# Mutating a nanobody against a yeast TPR protein

The target is the TPR repeat-containing protein associated with Hsp90, from Saccharomyces cerevisiae.

Target sequence: SQFEKQKEQGNSLFKQGLYREAVHCYDQLITAQPQNPVGYSNKAMALIKLGEYTQAIQMCQQGLRYTSTAEHVAIRSKLQYRLELAQGAVGSVQIPVVEVDELPEGYDRS

Starting nanobody (VHH) binder, numbered sequentially along the chain: EVQVVESGGGLVQPGGSLRLSCAASGFTSDDIILVFGWYRQAPGNQHERVAIITSEGRIEYPDSVKGRFTISRDNAKNTGYLQMNSLKSEDTAVYYCATVDVYDVSRDDFYWGQGTQVTVSS

Predicted complex (target, then binder):
Amino acid sequence: SQFEKQKEQGNSLFKQGLYREAVHCYDQLITAQPQNPVGYSNKAMALIKLGEYTQAIQMCQQGLRYTSTAEHVAIRSKLQYRLELAQGAVGSVQIPVVEVDELPEGYDRS
Amino acid sequence: EVQVVESGGGLVQPGGSLRLSCAASGFTSDDIILVFGWYRQAPGNQHERVAIITSEGRIEYPDSVKGRFTISRDNAKNTGYLQMNSLKSEDTAVYYCATVDVYDVSRDDFYWGQGTQVTVSS
């Protein structure tokens, strides 16, 4: 279907690390099927990758409204995880990287 | 290819116990986070969820099995478990494992195993 083709296009962009472009494709999913949680779920993940956690929370909350049936347990689980991830990032105590010329040796080894 | 394989089913007397396992493999990422669900279907009935453990560790059981069934998982092995105690004849069914990587944008539905038969003899 056109919905599946648009989803696959957005997913391909997401896998390439082109998260803003993926968000655009996922917005088209939401426009085409506003009661389908898939668009909200995928957009939330792309927004998390972009560090836009408040918007990701909003997408998760909107998507969860459409996951009340037994058929949506898997995607509801994905939305709940992404909501928790984004909420944790907003609410966590972050150590500010303020005018640091170099990273502390044991602090950021990833 | 993601594969989901159940094991541990069999024939048991009422009041007995069985432990089901669900091995998930074939994921393309090293950092996966799995939800595990156990469903069952007896002849003539619809699928019934009997346990779920979410990525954040929340566990749910229906009243029909609460206190008798325990779901757990081993994240290092990508394996889910269902411990079934105090088995009754009405627990006779094919038991299916369901799992999904909550990080994956490509999969919107569960992967399912083939099912394992549990028979509680009368």

Every structure here, and every gain, loss or tie in binding, is computed rather than measured.

## Variant 1: F110->W

Does F110->W strengthen the starting binder's hold on the target?

Prediction: Yes, it strengthens binding. In CDR3, tryptophan rests against target V73 and A74, as phenylalanine does, and its larger ring may cover this hydrophobic patch better. The backbone of binder V105 also gains a hydrogen bond to target N11. This variant becomes the template, the design on which further mutations are made.

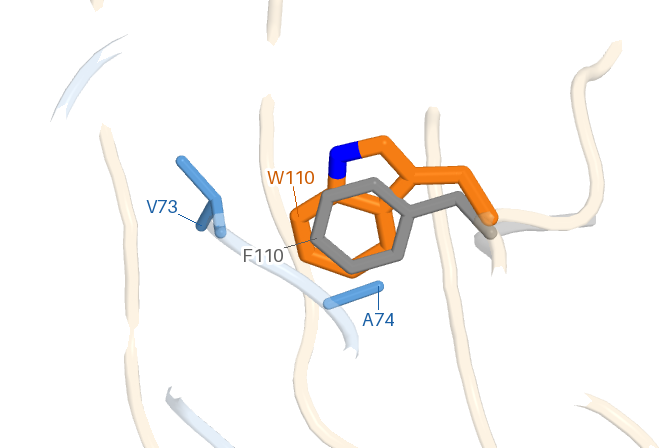
F110->W beside target V73 and A74, with the old side chain gray, the new one orange and target residues blue. Dashes in these pictures mark polar contacts in a single prediction; the discussion ignores those that don't recur across predictions.

## Variant 2: I33->L, V35->T, W110->F

If built, would a variant with I33->L, V35->T and W110->F beat the template?

Prediction: Probably not; it would fall short. In CDR1, L33 still meets target Y81, and T35 adds a hydrogen bond to target S77. However, binder Y103 loses its contacts with target M45 and K49. Giving up the tryptophan may contribute, so the CDR1 mutations cannot be judged separately.

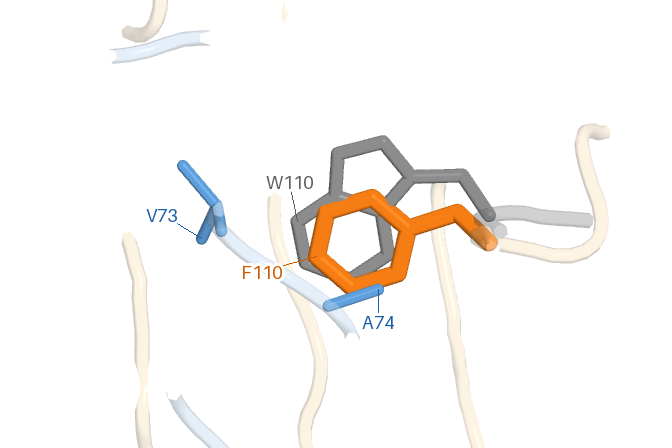
W110->F beside target V73 and A74.

## Variant 3: R58->T, Y103->F, W110->F

How does predicted affinity change with R58->T, Y103->F and W110->F?

Prediction: It falls sharply. Lacking a hydroxyl, F103 in CDR3 cannot hydrogen-bond to target K49. It also loses target Y81 and a backbone bond to R82, lying against M45 and L85. Binder position 58 has no stable contact before or after. The CDR3 rearrangement is a plausible cause, though no mutation is isolated.

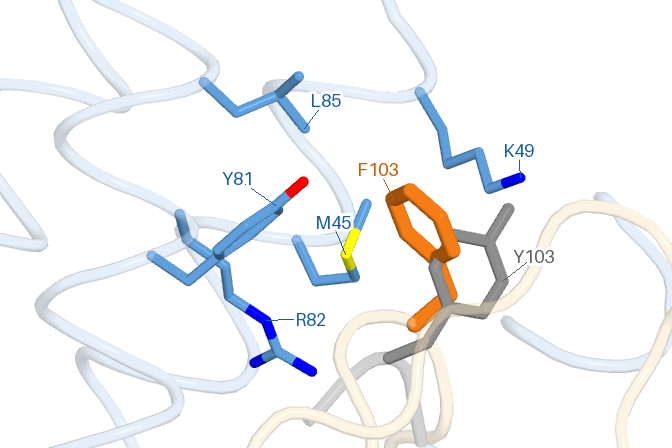
Y103->F with target M45, K49, Y81, R82 and L85.

## Variant 4: S55->T

What verdict would you give S55->T for binding?

Prediction: Unfavourable; binding goes down. In CDR2, serine only grazes target Y81, whereas threonine presses against it. Binder R58 comes near the similarly charged target R76, and binder V105 loses its bond to target N11. The added methyl may nudge the binder out of position.

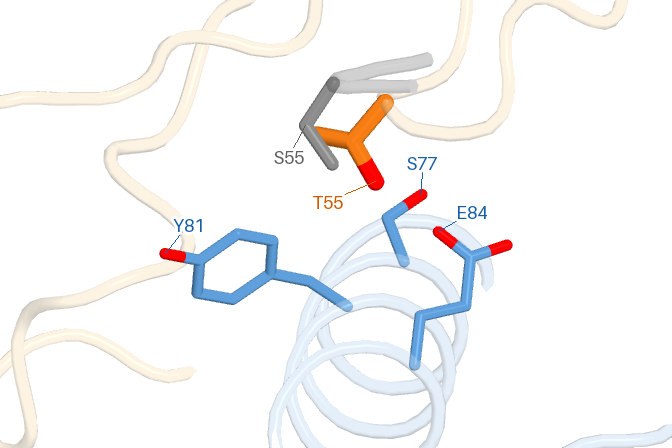
S55->T with target S77, Y81 and E84.

## Variant 5: V105->Y

How would you describe the impact of V105->Y on binding?

Prediction: Strongly negative, most likely. This CDR3 valine nestles among target N11, F14, N42 and M45, with backbone hydrogen bonds to the asparagines. Tyrosine reaches target K15 but gives up N42, M45 and those bonds, while binder Y103 loses its bonds to target K49 and R82. The ring seems too large for this hollow.

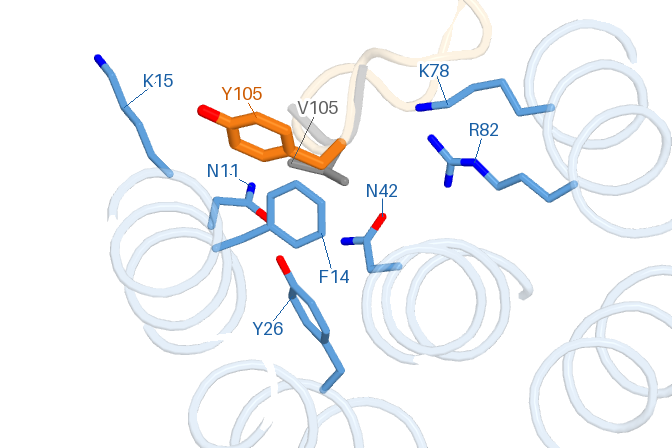
V105->Y with target residues including N11, F14, K15 and N42.

## Variant 6: T54->I, G57->S, W110->F

Does the variant with T54->I, G57->S and W110->F hold the target more tightly?

Prediction: Seemingly yes. CDR2 positions 54 and 57, previously without lasting contacts, join the interface. I54 lies across target S77, Q80 and Y81, while binder S57 and S55 hydrogen-bond to target E84. Binder F110 keeps to target V73 and A74.

Since tryptophan is favoured in variant 1, the gain probably comes from the CDR2 pair, which offers nonpolar surface to the helix and a hydroxyl to its carboxylate. Their shares are unknown. All three mutations enter the template.

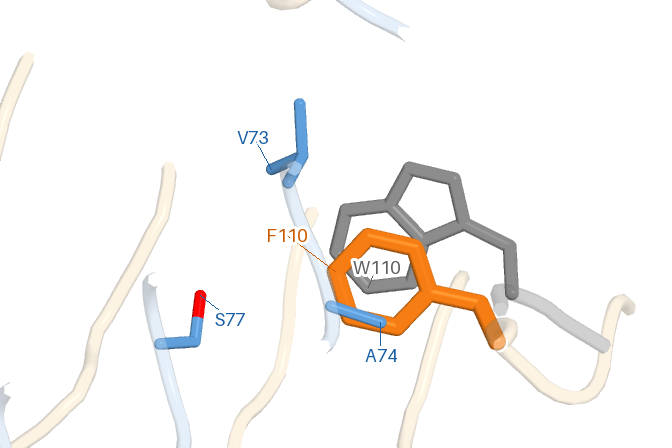
W110->F with target V73, A74 and S77.

## Variant 7: S55->Y

Does S55->Y strengthen the binder's hold?

Prediction: No, binding gets much weaker. Tyrosine keeps contact with target Y81 but forfeits serine's hydrogen bond to E84. Binder I33 leaves target Y81, and binder V35 and I54 leave target S77, suggesting that the bulky ring displaces its neighbours from the helix.

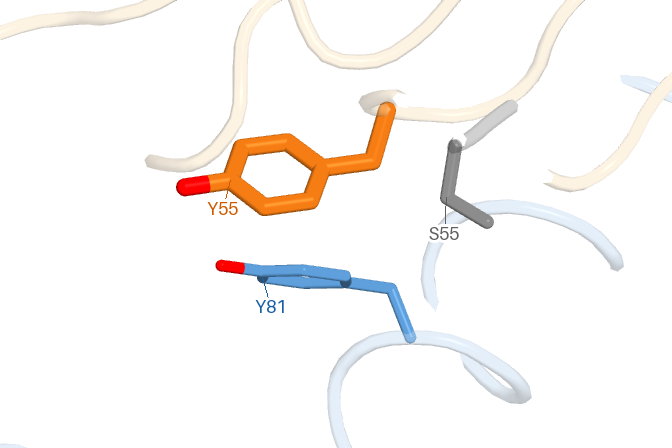
S55->Y near target Y81, with the old binder laid onto the new pose.

## Variant 8: R58->T

Would an R58->T variant outdo the template at binding?

Prediction: Most likely yes, though only slightly. The CDR2 arginine leans on target Q80 and forms a salt bridge with E84; threonine instead hydrogen-bonds to E84. Binder D108 gains a salt bridge to target K78, and binder S106 a backbone bond to target K7. These may offset the lost charge pair. T58 joins the template.

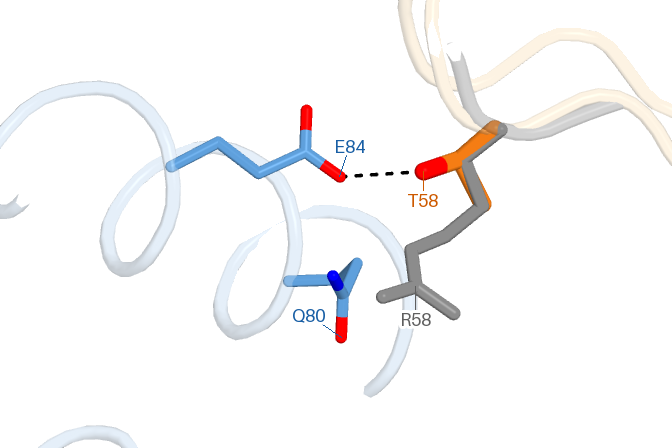
R58->T with target Q80 and E84.

## Variant 9: I33->E, V100->A, Y103->F

What happens to predicted affinity with I33->E, V100->A and Y103->F?

Prediction: It falls. Binder E33 adds a hydrogen bond to target Y81, and binder F103 retains tyrosine's contacts with target M45 and Y81. In CDR3, A100 hardly reaches target K78, whose salt bridge passes from binder D108 to D104. Looser packing around that lysine could explain the decline, but the mutations are not separated.

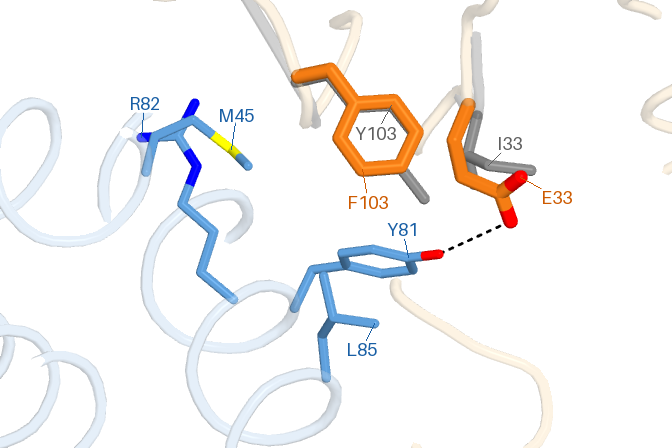
Y103->F and I33->E with target M45, Y81, R82 and L85.

## Variant 10: I33->L, V35->T, T58->R

What is your verdict on I33->L, V35->T and T58->R?

Prediction: Unfavourable; binding goes down. Binder L33 stays on target Y81, but T35 only brushes target S77, and R58 trades the hydrogen bond to target E84 for contact with Q80. Both the reversal at 58 and poorer CDR1 packing may contribute. As in variant 2, a reversion obscures the CDR1 pair's own effect.

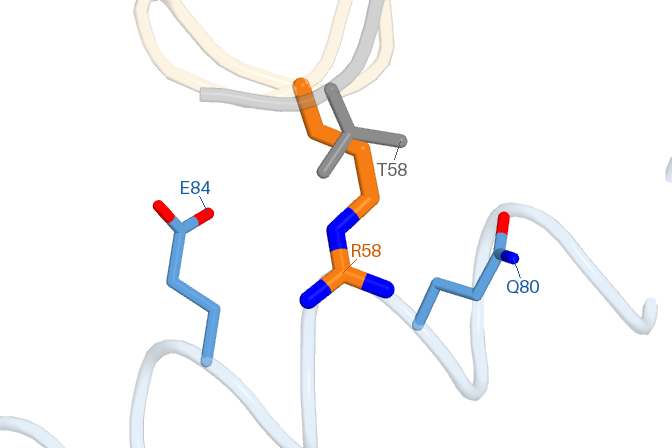
T58->R with target Q80 and E84.

## Variant 11: I54->K

What impact does I54->K have on binding?

Prediction: Negligible, most likely. Lysine's long chain still lies along target S77 and Q80, and it hydrogen-bonds to Q80. However, it loses target Y81 and brings positive charge near R76. These effects appear to cancel, and the template keeps I54.

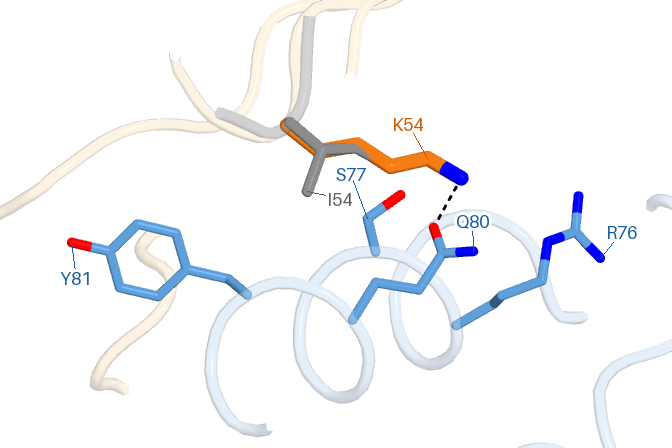
I54->K with target R76, S77, Q80 and Y81.

## Variant 12: I33->E, I54->V, Y103->F

Do I33->E, I54->V and Y103->F together tighten the binder's grip?

Prediction: Seemingly not; its grip stays similar. Each new side chain keeps its predecessor's partners, including target Y81, and the template is unchanged. Variant 9 shares I33->E and Y103->F yet fares worse, which casts suspicion on V100->A without proving it responsible.

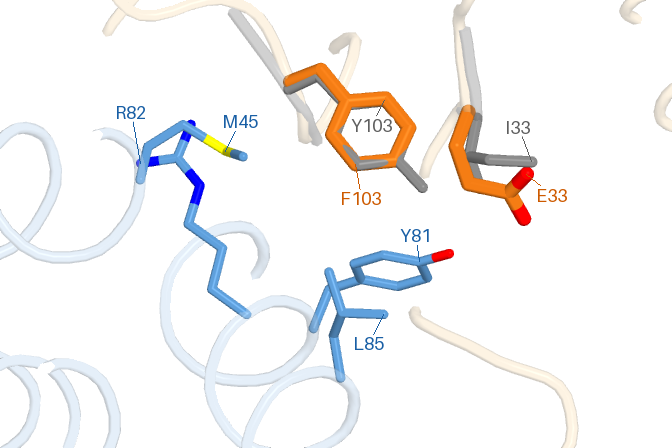
Y103->F and I33->E with target M45, Y81, R82 and L85.

## Variant 13: F110->I

Does F110->I give the binder a stronger hold?

Prediction: No, binding gets far weaker. Isoleucine still touches target V73 and A74, so the local contacts do not explain the drop. Farther off, binder I54 loses target S77 and Y81, and binder S55 also leaves Y81. A broad aromatic ring at 110 may help set the whole binder's angle.

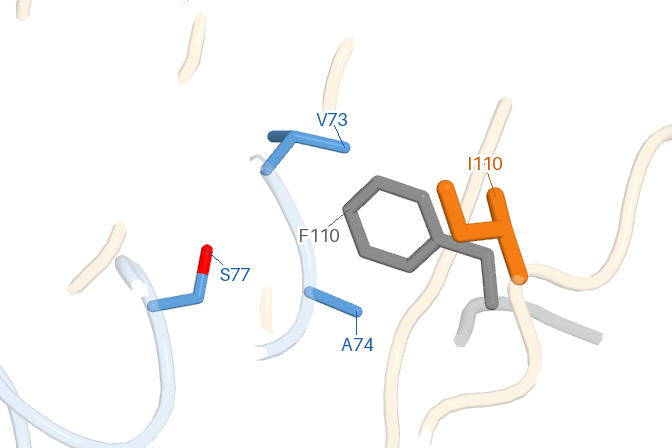
F110->I with target V73, A74 and S77.

## Variant 14: S55->N

If built, would the S55->N variant beat the template?

Prediction: Probably not; it would fall short. Asparagine preserves the contact with target Y81 and the hydrogen bond to E84, leaving no obvious local cause. In CDR3, S106 loses its bond to target K7, and D108 its salt bridge to target K78. Threonine, tyrosine and asparagine are all larger than serine, suggesting that space here is limited.

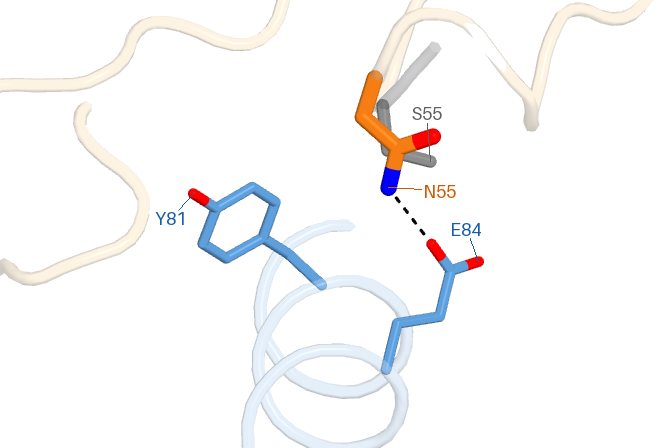
S55->N with target Y81 and E84.

## Variant 15: V100->Q, D104->Q, F110->M

How does predicted affinity respond to V100->Q, D104->Q and F110->M?

Prediction: It falls steeply. The binder cannot be placed reliably, so its new contacts are unknown. In the template, binder V100 rests on target K78, the D104 backbone bonds to target K78 and R82, and F110 covers target V73 and A74. Altering all three may unseat CDR3.

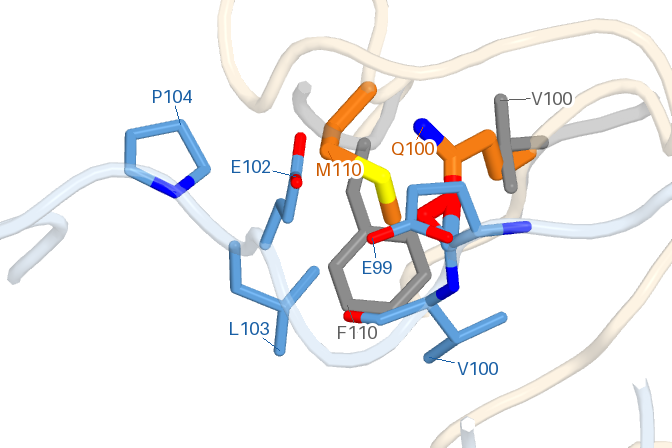
Binder F110->M and V100->Q with target E99, V100, E102, L103 and P104, the old binder laid onto the new pose.

## Variant 16: I54->V

What verdict would you give I54->V?

Prediction: Neutral; binding is flat. Although a carbon smaller, valine still reaches target S77, Q80 and Y81, so isoleucine's extra length appears dispensable. The template keeps I54.

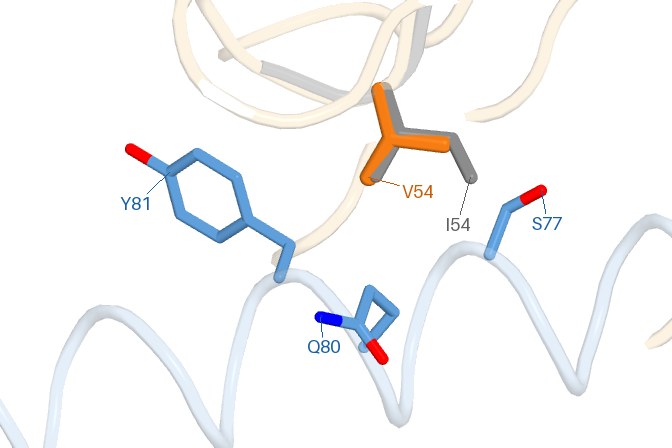
I54->V with target S77, Q80 and Y81.

## The resulting design

The best design overall is variant 8, which carries T54->I, G57->S and R58->T and is predicted to bind far better than the start.

Final sequence: EVQVVESGGGLVQPGGSLRLSCAASGFTSDDIILVFGWYRQAPGNQHERVAIIISESTIEYPDSVKGRFTISRDNAKNTGYLQMNSLKSEDTAVYYCATVDVYDVSRDDFYWGQGTQVTVSS

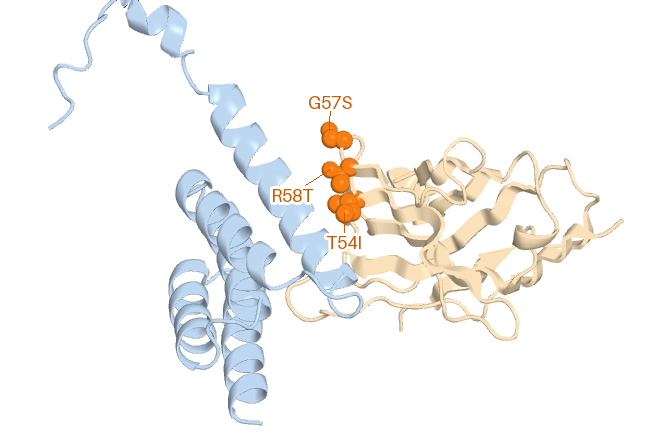
The final complex, with the target pale blue, the binder pale orange and side chains that differ from the start as orange spheres.

## What this target wants from a binder

In CDR3, the predictions favour a compact V105 among target N11, F14, N42 and M45, and an aromatic ring at 110 over target V73 and A74. Tryptophan helps there in the starting design but is untested with the final CDR2. Binder Y103 lies on target M45 and Y81. The basic target residues are engaged by binder V100 (packing against K78), D108 (salt bridges to K7 and K78) and the loop's backbone (bonds to K7, K78 and R82).

Along the target helix from S77 to E84, the predictions favour isoleucine or valine at binder position 54, with lysine tolerated, and small hydroxyl side chains at 55, 57 and 58, near target E84. Binder I33 and V35 add packing against target Y81 and S77, respectively.

The predictions argue against enlarging binder S55, putting tyrosine at 105 or removing the ring at 110. Less certainly, they discourage replacing binder V100 or pairing I33->L with V35->T.